Swaps in a nanobody against a Leptospira acyltransferase

The target, an acyltransferase from Leptospira or possibly one domain of it: MGRLYLYGADGEIRIGNDCSINTNVVVGGSGGLISIGNDVLIGPNVVLRTADHGTELGELMRKQRHKRGTIIIEDDVWIASNVVVTKDVKISVGSVIAAGAVVTRDTEPYSVNAGIPAKKIGMRRK

The starting binder, a nanobody (VHH) of 113 residues: EVQLVESGGGVVQPGGSLRLSCVASRISDIIQYAAWYRQTPGNQRDWLATISIDGDTSYADSVKGRFTVSRDNAKNTVYLQMNSLRPEDTALYYCRDLIRGYWGQGTLVTVSS

The site lies in the C-terminal part of the target, across strand residues such as W78, V112 and I121 and loop residues such as A80, V96, A98 and A99. Residues are numbered sequentially along each chain, without an antibody numbering scheme. Every structure and outcome here is computed, and no affinity is measured.

At the start, the binder's CDR1 rests Q32 against target W78 and Y33 against target V96 and V112. Framework W47 lies on target I121, whose backbone forms a hydrogen bond with T50 of CDR2. In CDR3, R96 and the main chain of L98 hydrogen-bond to the backbone of target A99. The L98 side chain meets target A98 and I121, and I99 meets target W78 and A80. All swaps are in the binder, and each mutant is built from the best design so far and compared with it.

1. S58→G + G101→R is predicted to destabilize the complex severely. Binder S58 in CDR2 only grazes target I121, G122 and M123, and binder G101 in CDR3 only grazes target A99. The mutant has no reliable placement on the target, so there are no new contacts to read. Glycine may loosen CDR2, or arginine may be hard to accommodate near target A99, but the two effects cannot be separated.

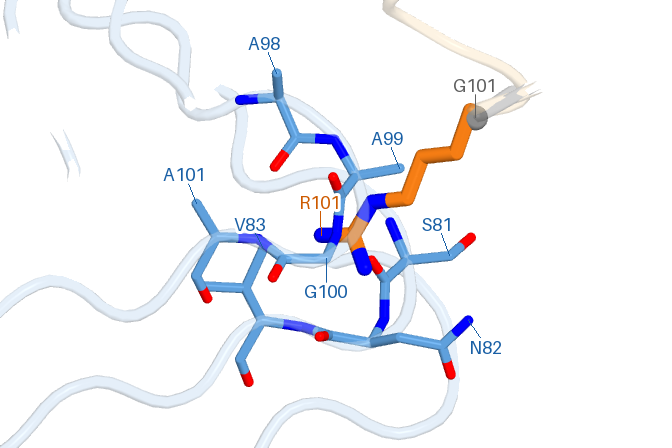
G101→R laid onto the earlier design's pose near target N82, A99 and G100, with the old side chain gray, the new one orange and target residues blue. Here and below, any dashes link polar atoms that lie close in one sampled model; the text counts only contacts that most of the models share.

2. I99→M is predicted to improve binding. Isoleucine at this CDR3 position touches target W78 and A80, and methionine keeps both while reaching target V96, I97 and A98. Its longer, unbranched side chain probably follows this nonpolar surface more closely. M99 is carried forward.

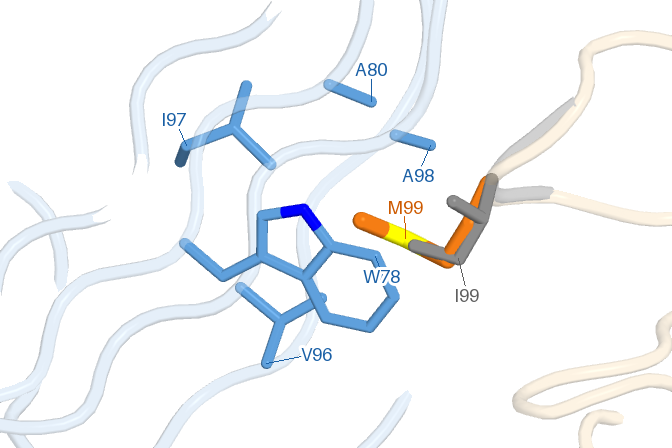
I99→M with target W78, A80, V96, I97 and A98.

3. T50→K + R96→D comes out far behind in the prediction. Binder T50 and R96 hydrogen-bond to the target backbone, at I121 and A99 respectively, and the mutant finds no dependable pose. Lysine is much longer than threonine, while aspartate reverses arginine's charge and cannot donate a hydrogen bond in its place. Either change could explain the loss.

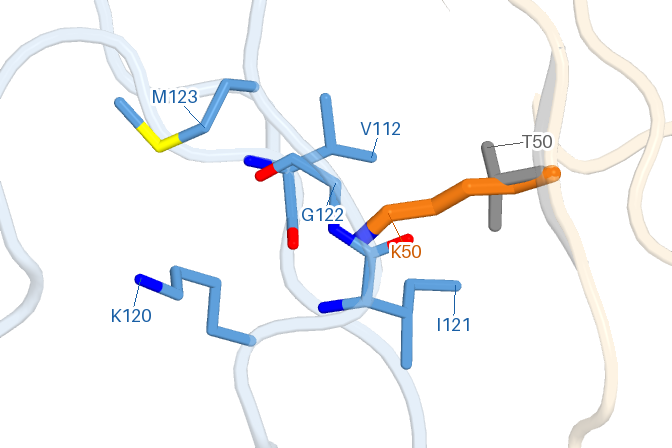
T50→K laid onto the earlier design's pose, with target V112, K120, I121, G122 and M123.

4. R100→G + G101→N is inferior by the score. Both original CDR3 residues just brush target A99. Binder N101 now sits against that alanine, while binder G100 makes no lasting contact. The added packing brings no net benefit, perhaps because glycine at 100 makes the loop more flexible or because a polar amide is a poor partner for alanine.

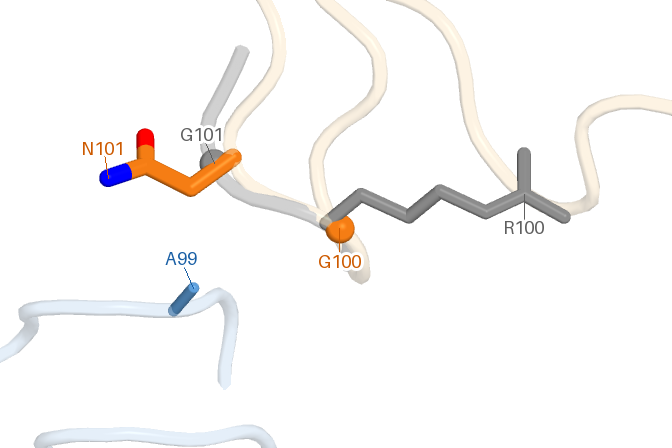
R100→G + G101→N beside target A99.

5. T50→Y + L98→I is predicted to impair binding greatly. Binder T50 and L98 both contact target I121, one through a hydrogen bond and one through packing, and the mutant cannot be placed with confidence. Tyrosine keeps a hydroxyl but holds it much farther out, and isoleucine moves the branch closer to the main chain. Either might disturb the fit around target I121.

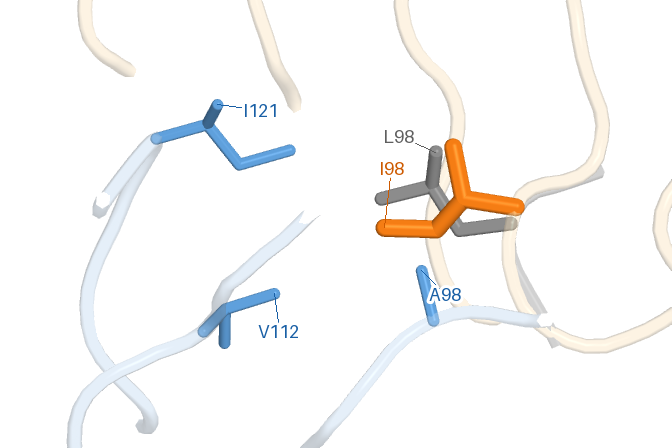
L98→I with target A98, V112 and I121.

6. Q32→M + L98→W falls far behind in the prediction. Before the swaps, binder Q32 lies on target W78 and binder L98 against target A98 and I121. Afterwards no convincing binding mode remains. Tryptophan may be too bulky for the space leucine fills, though the methionine could also contribute.

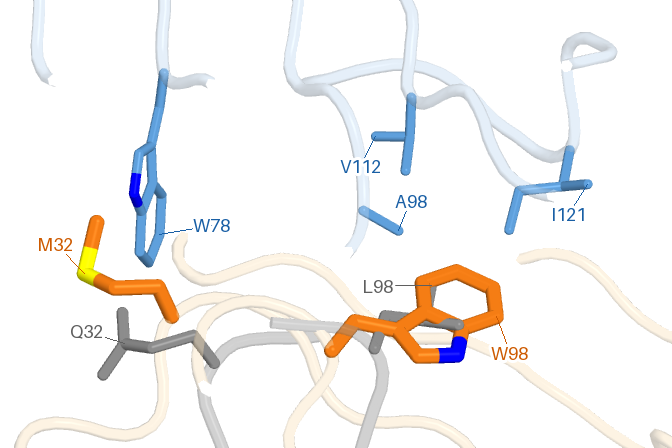
Q32→M + L98→W with target W78, A98, V112 and I121.

7. Y33→Q + T50→L is strongly inferior by the score. The swaps remove the binder's aromatic ring from target V96 and V112, along with the hydroxyl that can bond to the backbone of target I121. The mutant's position on the target is uncertain. A nonpolar patch receives a polar side chain and a polar backbone group a nonpolar one, so both are plausible mismatches.

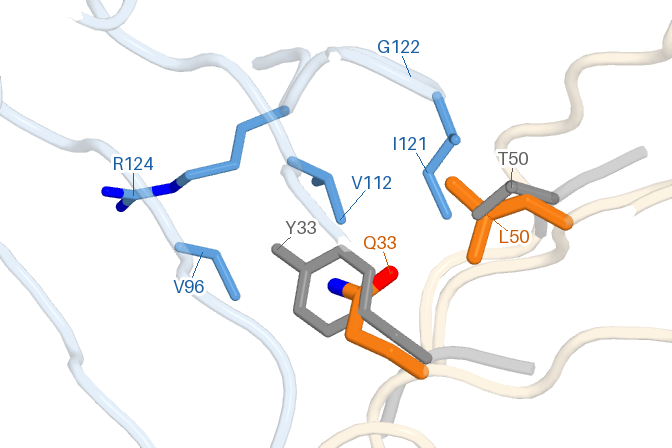
Y33→Q + T50→L with target V96, V112, I121, G122 and R124.

8. With Y33→F + L98→H, the complex is predicted to be heavily destabilized. Phenylalanine keeps the ring that lay on target V96 and V112, while histidine brings a polar ring to where leucine met target A98 and I121. No trustworthy pose emerges. Histidine is the more drastic change, but this pair does not show whether the hydroxyl of binder Y33 is dispensable.

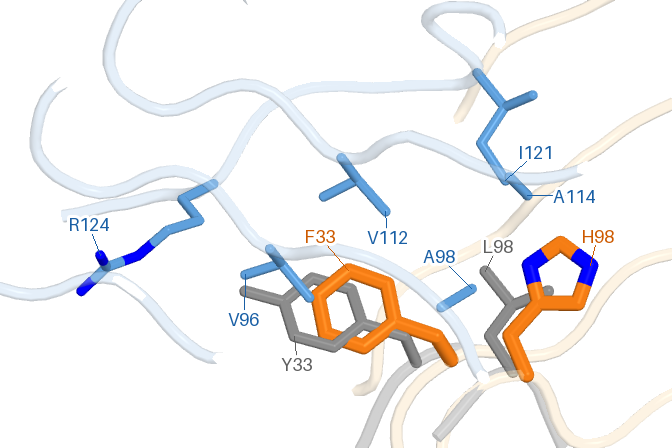
Y33→F + L98→H with target V96, A98, V112, A114, I121 and R124.

9. L98→S is predicted to impair binding sharply. Binder L98 supplies packing on target A98 and I121 plus a main-chain hydrogen bond to target A99, and with serine the binder no longer settles into a clear pose. Serine has the same main-chain groups, so this single swap suggests that leucine's nonpolar side chain is what holds this part of CDR3 in place.

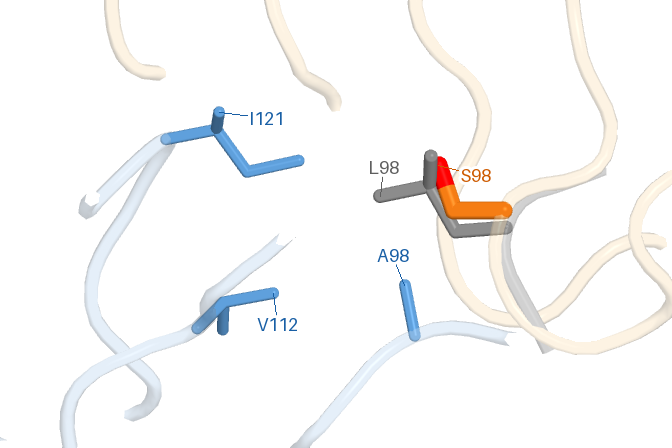
L98→S with target A98, V112 and I121.

10. S58→W + G101→M is predicted to stabilize the complex. Both positions go from glancing contact to real packing: binder W58 lies on target G122 and M123, and binder M101 on target N82, A99 and G100. Glycines leave the target backbone exposed, which may suit a flat ring or a pliable methionine. Some contacts drop out, namely binder Q32 with target W78, binder L98 with target A98, and binder M99 with target I97. The gain belongs to the pair, and both swaps join M99 in the best design so far.

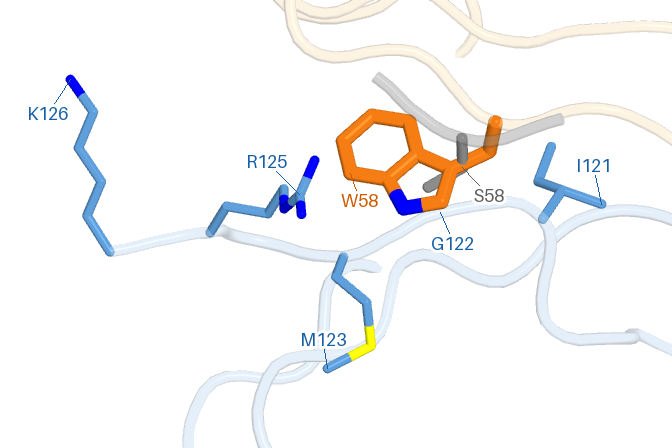
S58→W with target I121, G122, M123, R125 and K126.

11. Y33→D is inferior by the score, and by a wide margin. In the best design so far, binder Y33 covers target V112, whereas the aspartate mutant has no well-defined pose. A short, charged side chain probably cannot replace the ring on a valine and would be costly to bury there.

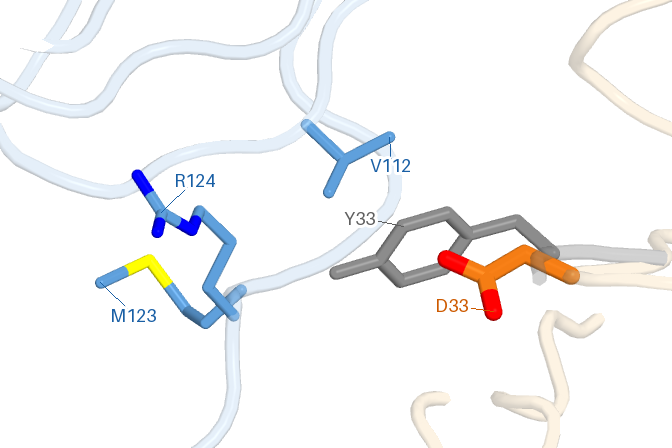
Y33→D with target V112, M123 and R124.

12. Y33→R comes out far behind in the prediction. Arginine still lies on target V112, as tyrosine does, and binder L98 regains its contact with target A98. The contacts therefore do not explain the loss. Taken with the aspartate mutant, it suggests that this position prefers a neutral ring to a charge of either sign.

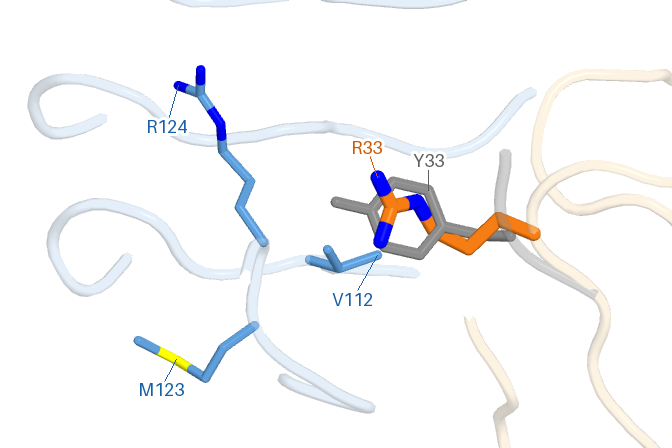
Y33→R with target V112, M123 and R124.

13. W58→Y is predicted to impair binding. Tyrosine meets the same target residues as tryptophan, G122 and M123, so no partner is lost. The larger indole ring may simply cover that stretch of strand more fully. W58 stays.

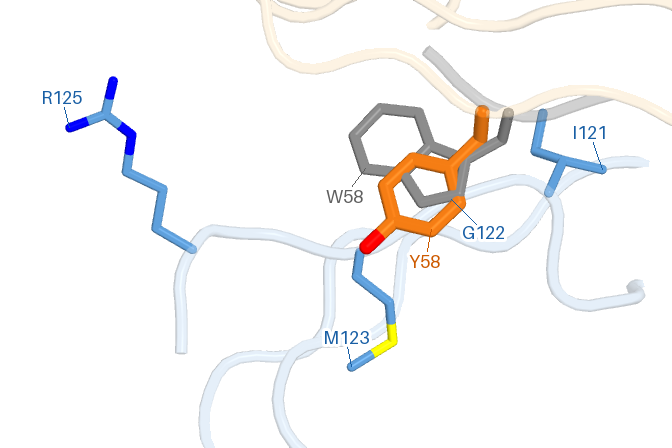
W58→Y with target I121, G122, M123 and R125.

14. T50→I is predicted to destabilize the complex greatly. Isoleucine packs against target V112 and I121, and binder Q32 and L98 recover their contacts with target W78 and A98, respectively. However, threonine's hydrogen bond to the backbone of target I121 is gone. Both side chains are β-branched, so the missing hydroxyl is a likely cause, possibly along with isoleucine's extra bulk.

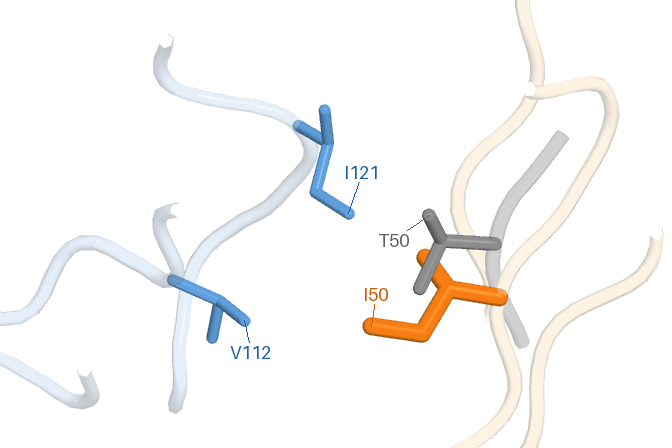
T50→I with target V112 and I121.

15. L98→S, now in the design carrying W58 and M101, is far inferior by the score. This time a pose is obtained, in which serine keeps the main-chain hydrogen bond to target A99 but loses leucine's packing on target I121. Elsewhere, binder D54 gains a salt bridge with target R125 and binder M99 touches target A98. These additions evidently do not make up for the leucine side chain.

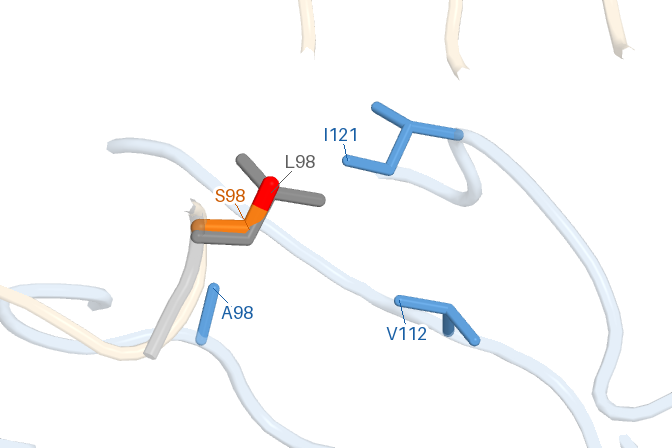
L98→S with target A98, V112 and I121.

16. S28→T + R100→A comes out ahead in the prediction. Position 28 in CDR1 has no steady contact with the target before or after, and binder A100 only skims target A99, as arginine did. The contacts offer no explanation. Alanine might shed an unneeded long side chain without glycine's flexibility, or threonine might steady CDR1, but neither is tested alone. Both swaps are carried forward.

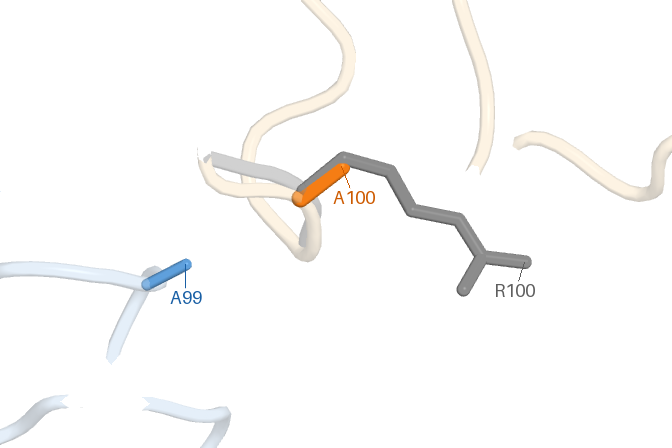
R100→A beside target A99.

17. T50→I + L98→I is predicted to impair binding. Binder I50 packs on target I121 in place of threonine's hydrogen bond. Binder I98 keeps the main-chain bond to target A99 but packs on target A98 instead of I121, and binder R96 loses its hydrogen bond to target A99. The setback is smaller than for T50→I alone, but the parent design differs too, so L98→I cannot be credited with softening it.

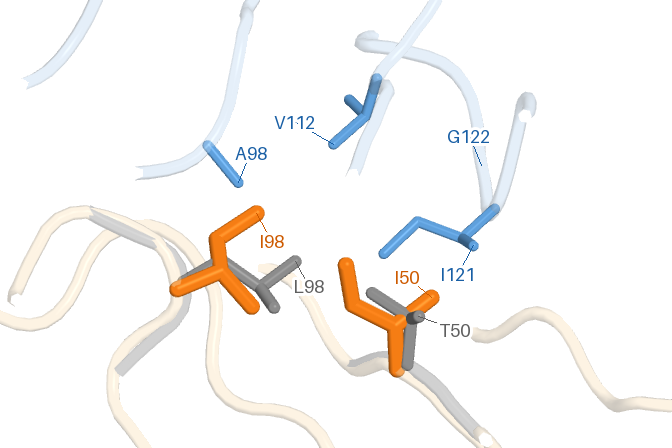
T50→I + L98→I with target A98, V112, I121 and G122.

The best design overall is mutant 16, which carries S28→T + S58→W + I99→M + R100→A + G101→M. It is far superior to the start by the score, and its interface is predicted with confidence. In its model, binder Q32 lies on target W78, and CDR2 reaches target K126 through packing by D56 and W58 and a hydrogen bond from the main chain of T57.

The final sequence: EVQLVESGGGVVQPGGSLRLSCVASRITDIIQYAAWYRQTPGNQRDWLATISIDGDTWYADSVKGRFTVSRDNAKNTVYLQMNSLRPEDTALYYCRDLMAMYWGQGTLVTVSS

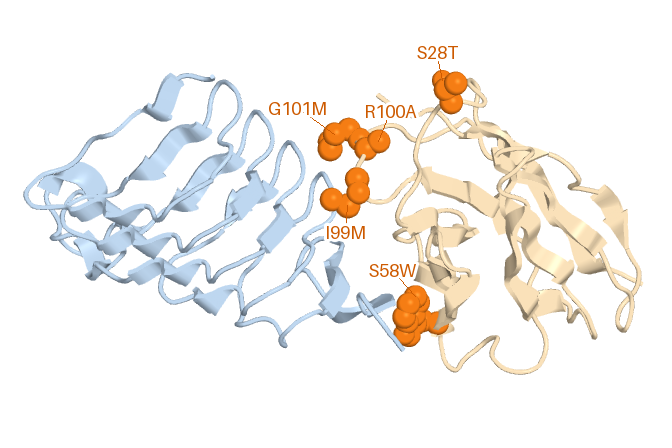
The whole final complex, with the target pale blue, the binder pale orange and the side chains that differ from the start as orange spheres.

The predictions favor a binder that covers this target's nonpolar surface while hydrogen-bonding to its exposed backbone. Around target I121, they favor a small hydroxyl-bearing threonine at binder position 50 and leucine at 98, alongside the untested framework W47. Binder Y33 covers target V112, and R96 and the main chain of L98 bond to target A99, although R96 is never changed alone. Around this core, the preferred side chains are large and nonpolar: methionine at 99 for target W78, A80 and V96, tryptophan over tyrosine at 58 for target G122 and M123, and, in combination with W58, methionine at 101 for target N82, A99 and G100.

The predictions argue against a charge at binder position 33, a small polar residue at 98, and trading the hydrogen bond at 50 for more packing. Every mutant that alters one of those three positions falls behind, even when it gains contacts elsewhere.